Biochemist: The target is a predicted transcriptional regulator from Alphaproteobacteria.

Target sequence: MTTTHTASANTLQDQAGNAAALLKIMANHRRLVVLSELACFGERSVSELEAISGLSQSALSQHLAKMRQHGIVATCRSAQTIYYSLASHEARILLDVLCRLYEQRAETVVASEAGSALAG

Starting binder: SDEEEEEFMSFLLLFFADYFYENGLFDDEDGDDEENERRFERLIENMSEEEFEEAYEYFEELI

Backbone model:
Amino acid sequence: MTTTHTASANTLQDQAGNAAALLKIMANHRRLVVLSELACFGERSVSELEAISGLSQSALSQHLAKMRQHGIVATCRSAQTIYYSLASHEARILLDVLCRLYEQRAETVVASEAGSALAG
Amino acid sequence: SDEEEEEFMSFLLLFFADYFYENGLFDDEDGDDEENERRFERLIENMSEEEFEEAYEYFEELI
Repeated sequence: MTTTHTASANTLQDQAGNAAALLKIMANHRRLVVLSELACFGERSVSELEAISGLSQSALSQHLAKMRQHGIVATCRSAQTIYYSLASHEARILLDVLCRLYEQRAETVVASEAGSALAG
Repeated sequence: SDEEEEEFMSFLLLFFADYFYENGLFDDEDGDDEENERRFERLIENMSEEEFEEAYEYFEELI
């Protein structure tokens, strides 16, 4: 079979492997916490990510390396500190959707508790 | 300084994780973060001095 057609080359079926790989990596509770922090703040050091995730340094390093290997996060070195940020356009869009879906649910609960957490 | 040493150790752990993944020495398995953490720590504990120095020299070339 050597016939090739050029119509509709950009369907989800053509990208299914890439989409599945991305979803598989993101389908981890610890990674979603880290990724959410990066989506919210842009850049975070490892120490800052440890503080918000509650992960040990070794566990966090494993998750960050896996995500970096797959292009989901990237590093930027400033002096002696390594900062992480989101590097995947697709991951950012997925995180935005997830955050909106669960913020609406959380806002319903939080509205009953009326948190005045921050203005800044 | 003490702050430099702490940042260096943190950087080294990140590098070890990256090194293990790139060399096929570690791959996480779905659904069990605690077991993956134990496997990672065991891999570090079982590094020979030669492997440790090799990883450290590799790290030095990257910075």

All structures and binding outcomes here are computed, not measured.

What does F26→M do in the binder's loop?

Structural biologist: The starting design has no reliable placement on the target, so F26 has no assignable contacts. The variant comes out ahead in the prediction and becomes the template. M26 only grazes target Q62, which hardly explains the gain.

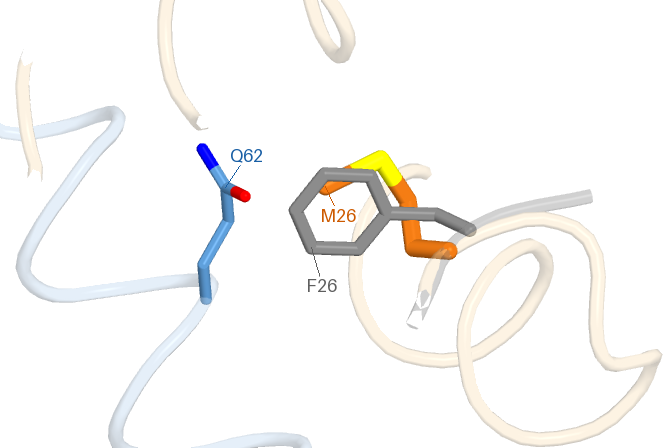
F26→M near target Q62, with the old side chain in gray, the new one in orange and target residues in blue. In every panel, a dashed line is a polar contact in that particular model; only those that persist from model to model count as bonds in the text.

Biochemist: What about L13→N in the first helix, where leucine rests against target Q57?

Structural biologist: The prediction is about level, so leucine stays. N13 hydrogen-bonds to Q57, but binder D28, E37 and L62 lose contacts with target K66, the A59 backbone and R68, respectively. The gain and losses may cancel.

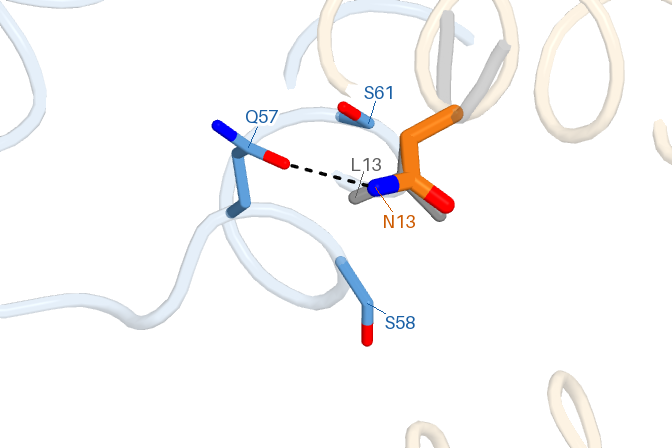
L13→N with target Q57, S58 and S61.

Biochemist: Binder F11 lies against target I82. How does F11→L fare?

Structural biologist: It comes out behind, and the binder can no longer be placed with confidence. Leucine is hydrophobic too, so the ring's size or flat face probably matters. F11 stays.

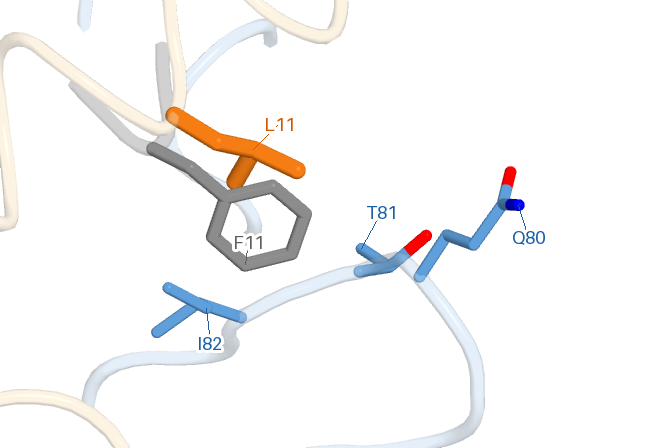
F11→L with target Q80, T81 and I82.

Biochemist: And F8→E, where the phenylalanine has no consistent contact with the target?

Structural biologist: That comes out ahead and joins the template. E8 has no consistent partner either, so contacts don't explain it. Replacing an unused hydrophobic ring with a soluble side chain may help the helix present the intended face.

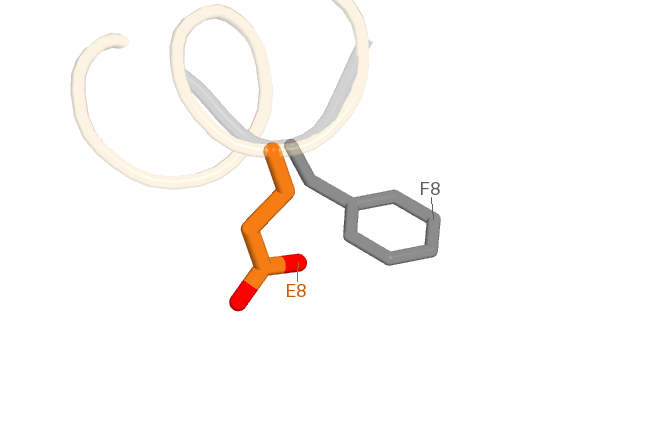
F8→E, with no target residue close enough to draw.

Biochemist: What happens with L14→F, D33→N and E37→I together?

Structural biologist: In the template, L14 nestles among target V46, S61, I82 and Y84. In the second helix, D33 touches target A59 and hydrogen-bonds to H63, while E37 hydrogen-bonds to S56 and lies against S58 and A59. The variant falls far behind, with no dependable placement, and is dropped. Crowding by the ring or disruption of the polar contacts could be responsible, but the edits can't be separated.

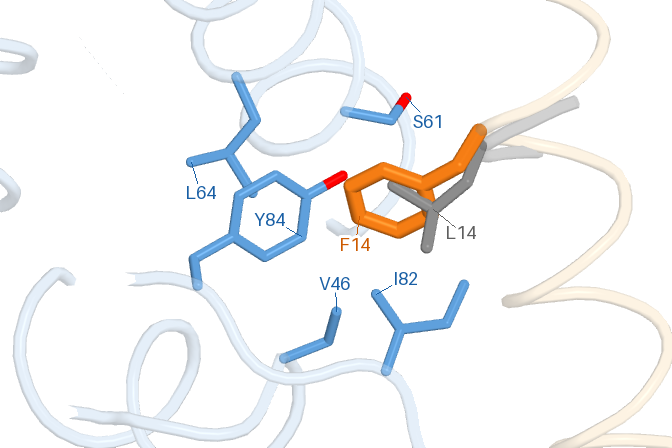
L14→F with target V46, S61, L64, I82 and Y84.

Biochemist: Binder S10 just brushes target V46 and Q57. What does S10→I give?

Structural biologist: A variant far behind in the prediction, so serine stays. It has no convincing bound arrangement to inspect. Perhaps isoleucine lacks room beside binder L14, which sits one helical turn away and also touches V46.

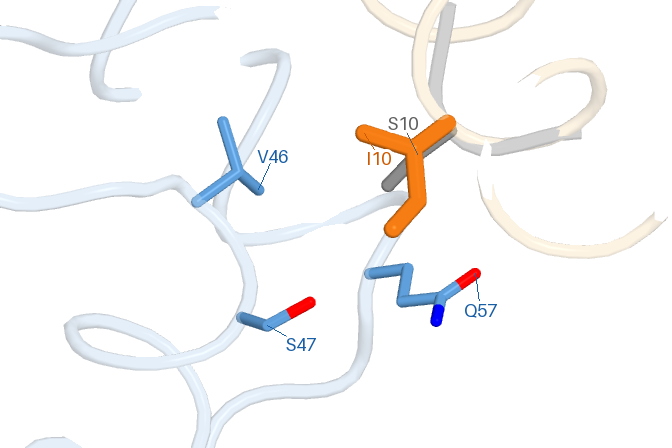
S10→I with target V46, S47 and Q57.

Biochemist: How about E5→S, at a position with no regular target partner?

Structural biologist: It comes out about even and isn't kept. S5 finds no partner either, and binder I63 loses its contact with target R77. This charge seems to matter little.

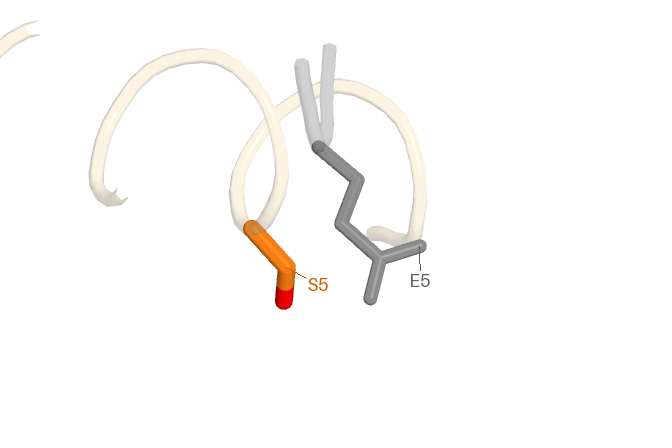
E5→S, with no target residue within drawing range.

Biochemist: What about combining E7→Q, D18→N and Y21→F?

Structural biologist: E7 skims target S47 and Q80. D18 touches target A65 and forms a salt bridge with R68. Y21 lies across target Q62, A65 and K66, with a hydrogen bond to Q62 and a backbone-mediated one to Q69. The combination comes out behind and is discarded.

Q7 gains a hydrogen bond to the Q80 backbone. N18 still touches A65, but its salt bridge becomes a hydrogen bond, and F21 keeps the packing without the hydrogen bonds. Losing the charge or the hydroxyl could plausibly outweigh the new bond.

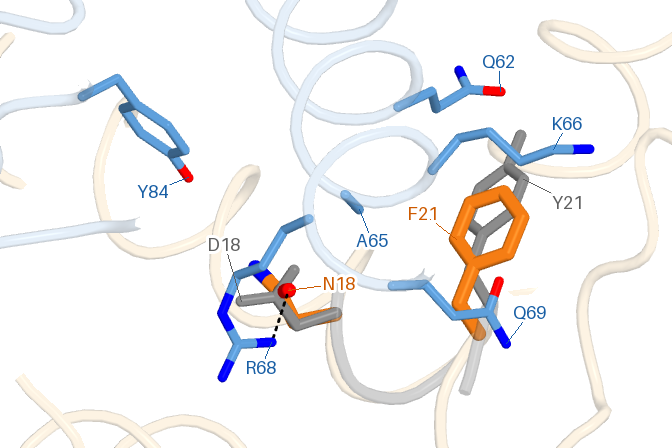
Y21→F and D18→N with target Q62, A65, K66, R68, Q69 and Y84.

Biochemist: Binder E22 makes glancing contact with target Q69. What does E22→L do?

Structural biologist: The prediction puts it behind, so glutamate stays. L22 only grazes target R68. An acid probably suits the neighborhood of that arginine better than a hydrophobic group with little to bury against.

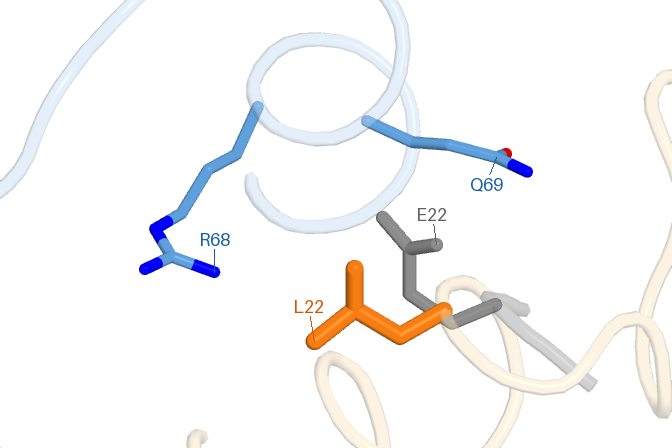
E22→L with target R68 and Q69.

Biochemist: And E5→S together with L14→I and F40→M?

Structural biologist: E5 has no regular partner, L14 sits among target V46, S61, I82 and Y84, and F40, in the second helix, leans on target S58 and Q62. This variant comes out ahead, and all three edits enter the template.

S5 remains unengaged, I14 touches just V46 and I82, and M40 keeps Q62. Binder L13 now also reaches target S58. Since E5→S alone was neutral, a better fit at 14 or 40 seems likely, though this variant can't say which.

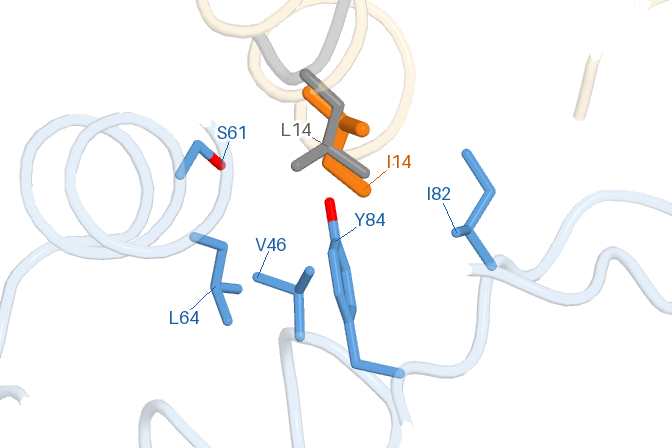
L14→I with target V46, S61, L64, I82 and Y84.

Biochemist: With L13 against target Q57 and S58, how does L13→I compare?

Structural biologist: It comes out behind, and leucine is retained. I13 keeps S58 but loses Q57. Both leucine and asparagine engage Q57 and branch farther from the backbone, so shape may count for more than hydrophobicity here.

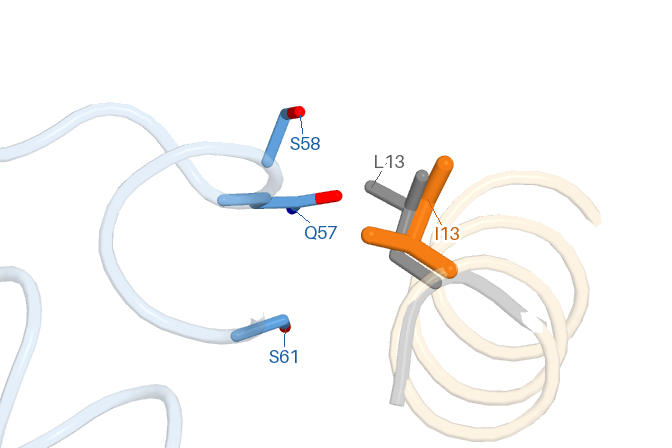
L13→I with target Q57, S58 and S61.

Biochemist: In the binder's loop, D27 forms a salt bridge with target K66. What about D27→N?

Structural biologist: That lands behind the template and is set aside. N27 hardly reaches K66, and binder E22 and D28 lose salt bridges with target R68 and R31. New contacts from binder S10 to target V46 and binder I14 to target Y84 apparently don't compensate. The negative charge probably helps hold the loop against this basic surface.

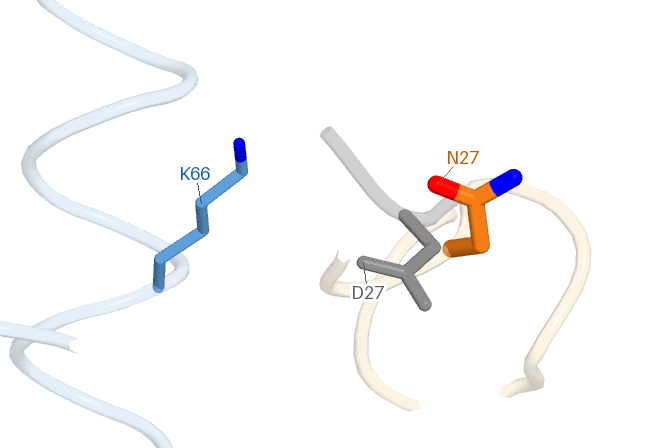
D27→N with target K66.

Biochemist: What comes of S10→I, I14→L and Y21→I in one variant?

Structural biologist: In this template, S10 hydrogen-bonds to target Q57, I14 touches V46 and I82, and Y21 spans Q62, A65, K66 and Q69. The variant comes out behind, so none of the edits is adopted.

I10 meets V46, L14 spreads to S61 and Y84 again, and I21 retains only Q62. Binder D18 trades its contact with target R68 for hydrogen bonds to Q69, and M26 settles against target Q62. Binder L13 loses target S58, and E22 loses its bridge to R68. The first helix may be shifting, but no single edit can be blamed.

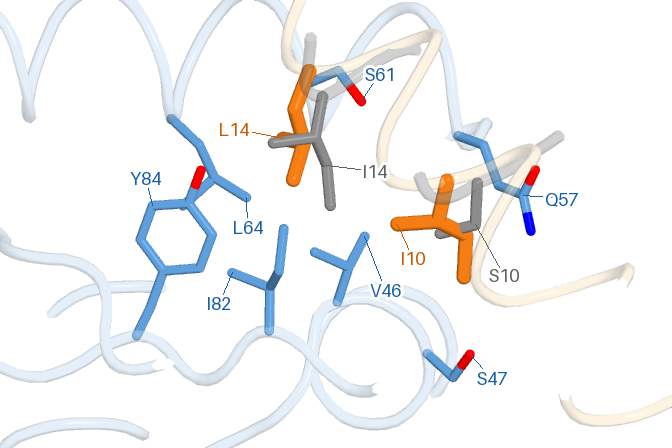
I14→L and S10→I with target V46, S47, Q57, S61, L64, I82 and Y84.

Biochemist: And S10→I alone on this template, where the serine hydrogen-bonds to target Q57?

Structural biologist: It comes out far ahead in the prediction and becomes the template. I10 lies against both V46 and Q57. Binder E6 now hydrogen-bonds to Q57, although it sits near the like charge of target E50, and binder I63 loses target R77.

The extra hydrophobic contact probably helps, provided the neighbors allow it. Both earlier variants with I10 had leucine at 14, whereas this one has isoleucine.

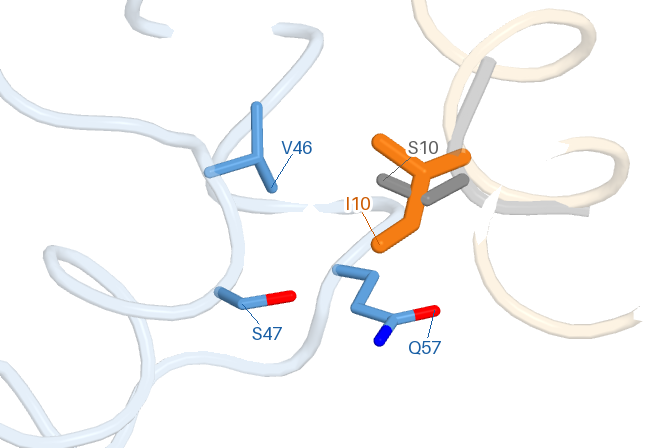
S10→I with target V46, S47 and Q57.

Biochemist: What does I14→L do now, with I14 against target V46 and I82?

Structural biologist: It drops far behind, so I14 stays. L14 keeps those contacts and adds S61 and Y84, so touching more of the target isn't necessarily an advantage. Every variant pairing I10 with L14 has come out behind, which suggests that they fit poorly together around V46.

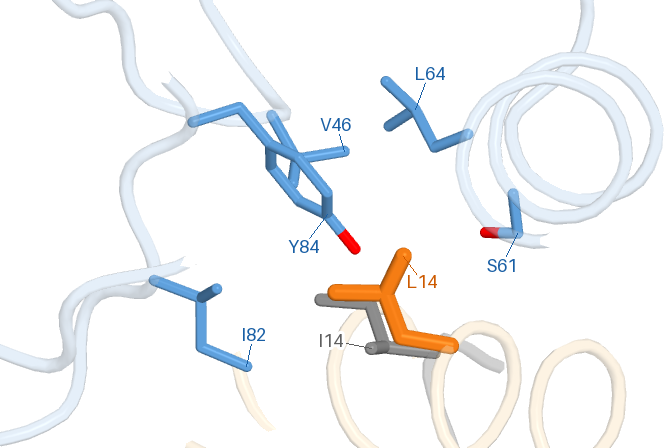
I14→L with target V46, S61, L64, I82 and Y84.

Biochemist: Binder E29 forms a salt bridge with target K24. How does E29→D do?

Structural biologist: The two come out roughly level, and the template keeps glutamate. D29 bridges to both K24 and K66, and binder I63 regains target R77, without a clear predicted benefit. Either acid seems to serve in this loop.

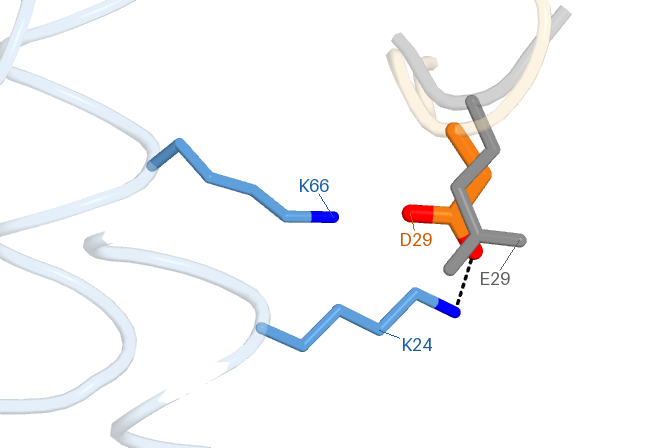
E29→D with target K24 and K66.

Biochemist: What about Y21→I alone? The tyrosine covers target Q62, A65 and K66 and has hydrogen bonds with Q62 and Q69.

Structural biologist: The prediction places it far behind, and tyrosine stays. I21 touches Q62 and K66 but loses A65 and the hydrogen bonds. Binder D33 loses its packing against target H63, while binder I63 exchanges target I82 for R77. A short aliphatic group apparently can't replace a broad ring with a polar tip.

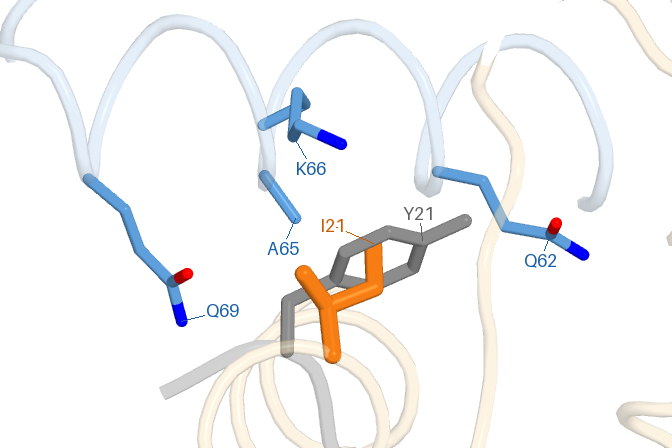
Y21→I with target Q62, A65, K66 and Q69.

Biochemist: Which design is best overall?

Structural biologist: The one carrying E5→S, F8→E, S10→I, L14→I, F26→M and F40→M. It comes out far ahead of the start, with a confidently predicted interface.

Final binder: SDEESEEEMIFLLIFFADYFYENGLMDDEDGDDEENERRMERLIENMSEEEFEEAYEYFEELI

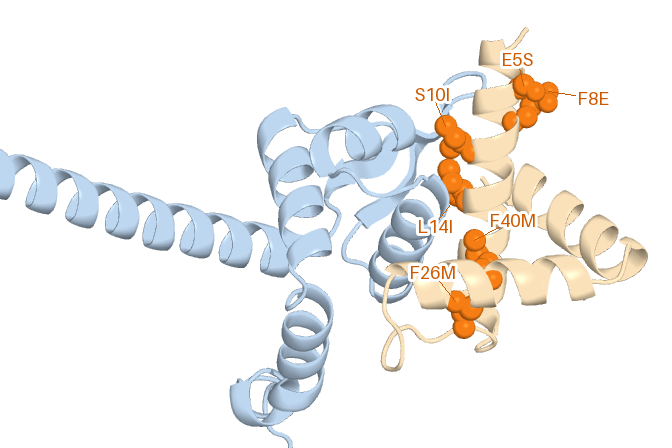
The whole final complex, with the target in pale blue, the binder in pale orange and the side chains that differ from the start as orange spheres.

Biochemist: What does this target want from a binder?

Structural biologist: The predictions favor a first helix with well-fitted hydrophobic side chains: I10 and I14 together at target V46, aromatic F11 against target I82 and R77, and L13 against target Q57 and S58. Farther along, they favor tyrosine at 21, lying over target Q62, A65 and K66 and hydrogen-bonding there.

Acids suit the target's basic residues. Binder D18 pairs with R68, D27 with K66, D28 with R31 and K66, E29 with K24, and D33 with R30. In the second helix, D33 and E37 also hydrogen-bond to target H63 and S56, and M40 rests against target Q62. Of these acids, only D27 and E29 were changed alone, so the evidence for the others is less direct.

The predictions argue against pairing I10 with L14, putting leucine at 11 or 22, putting isoleucine at 13 or 21, neutralizing D27, and leaving an unused aromatic ring at 8.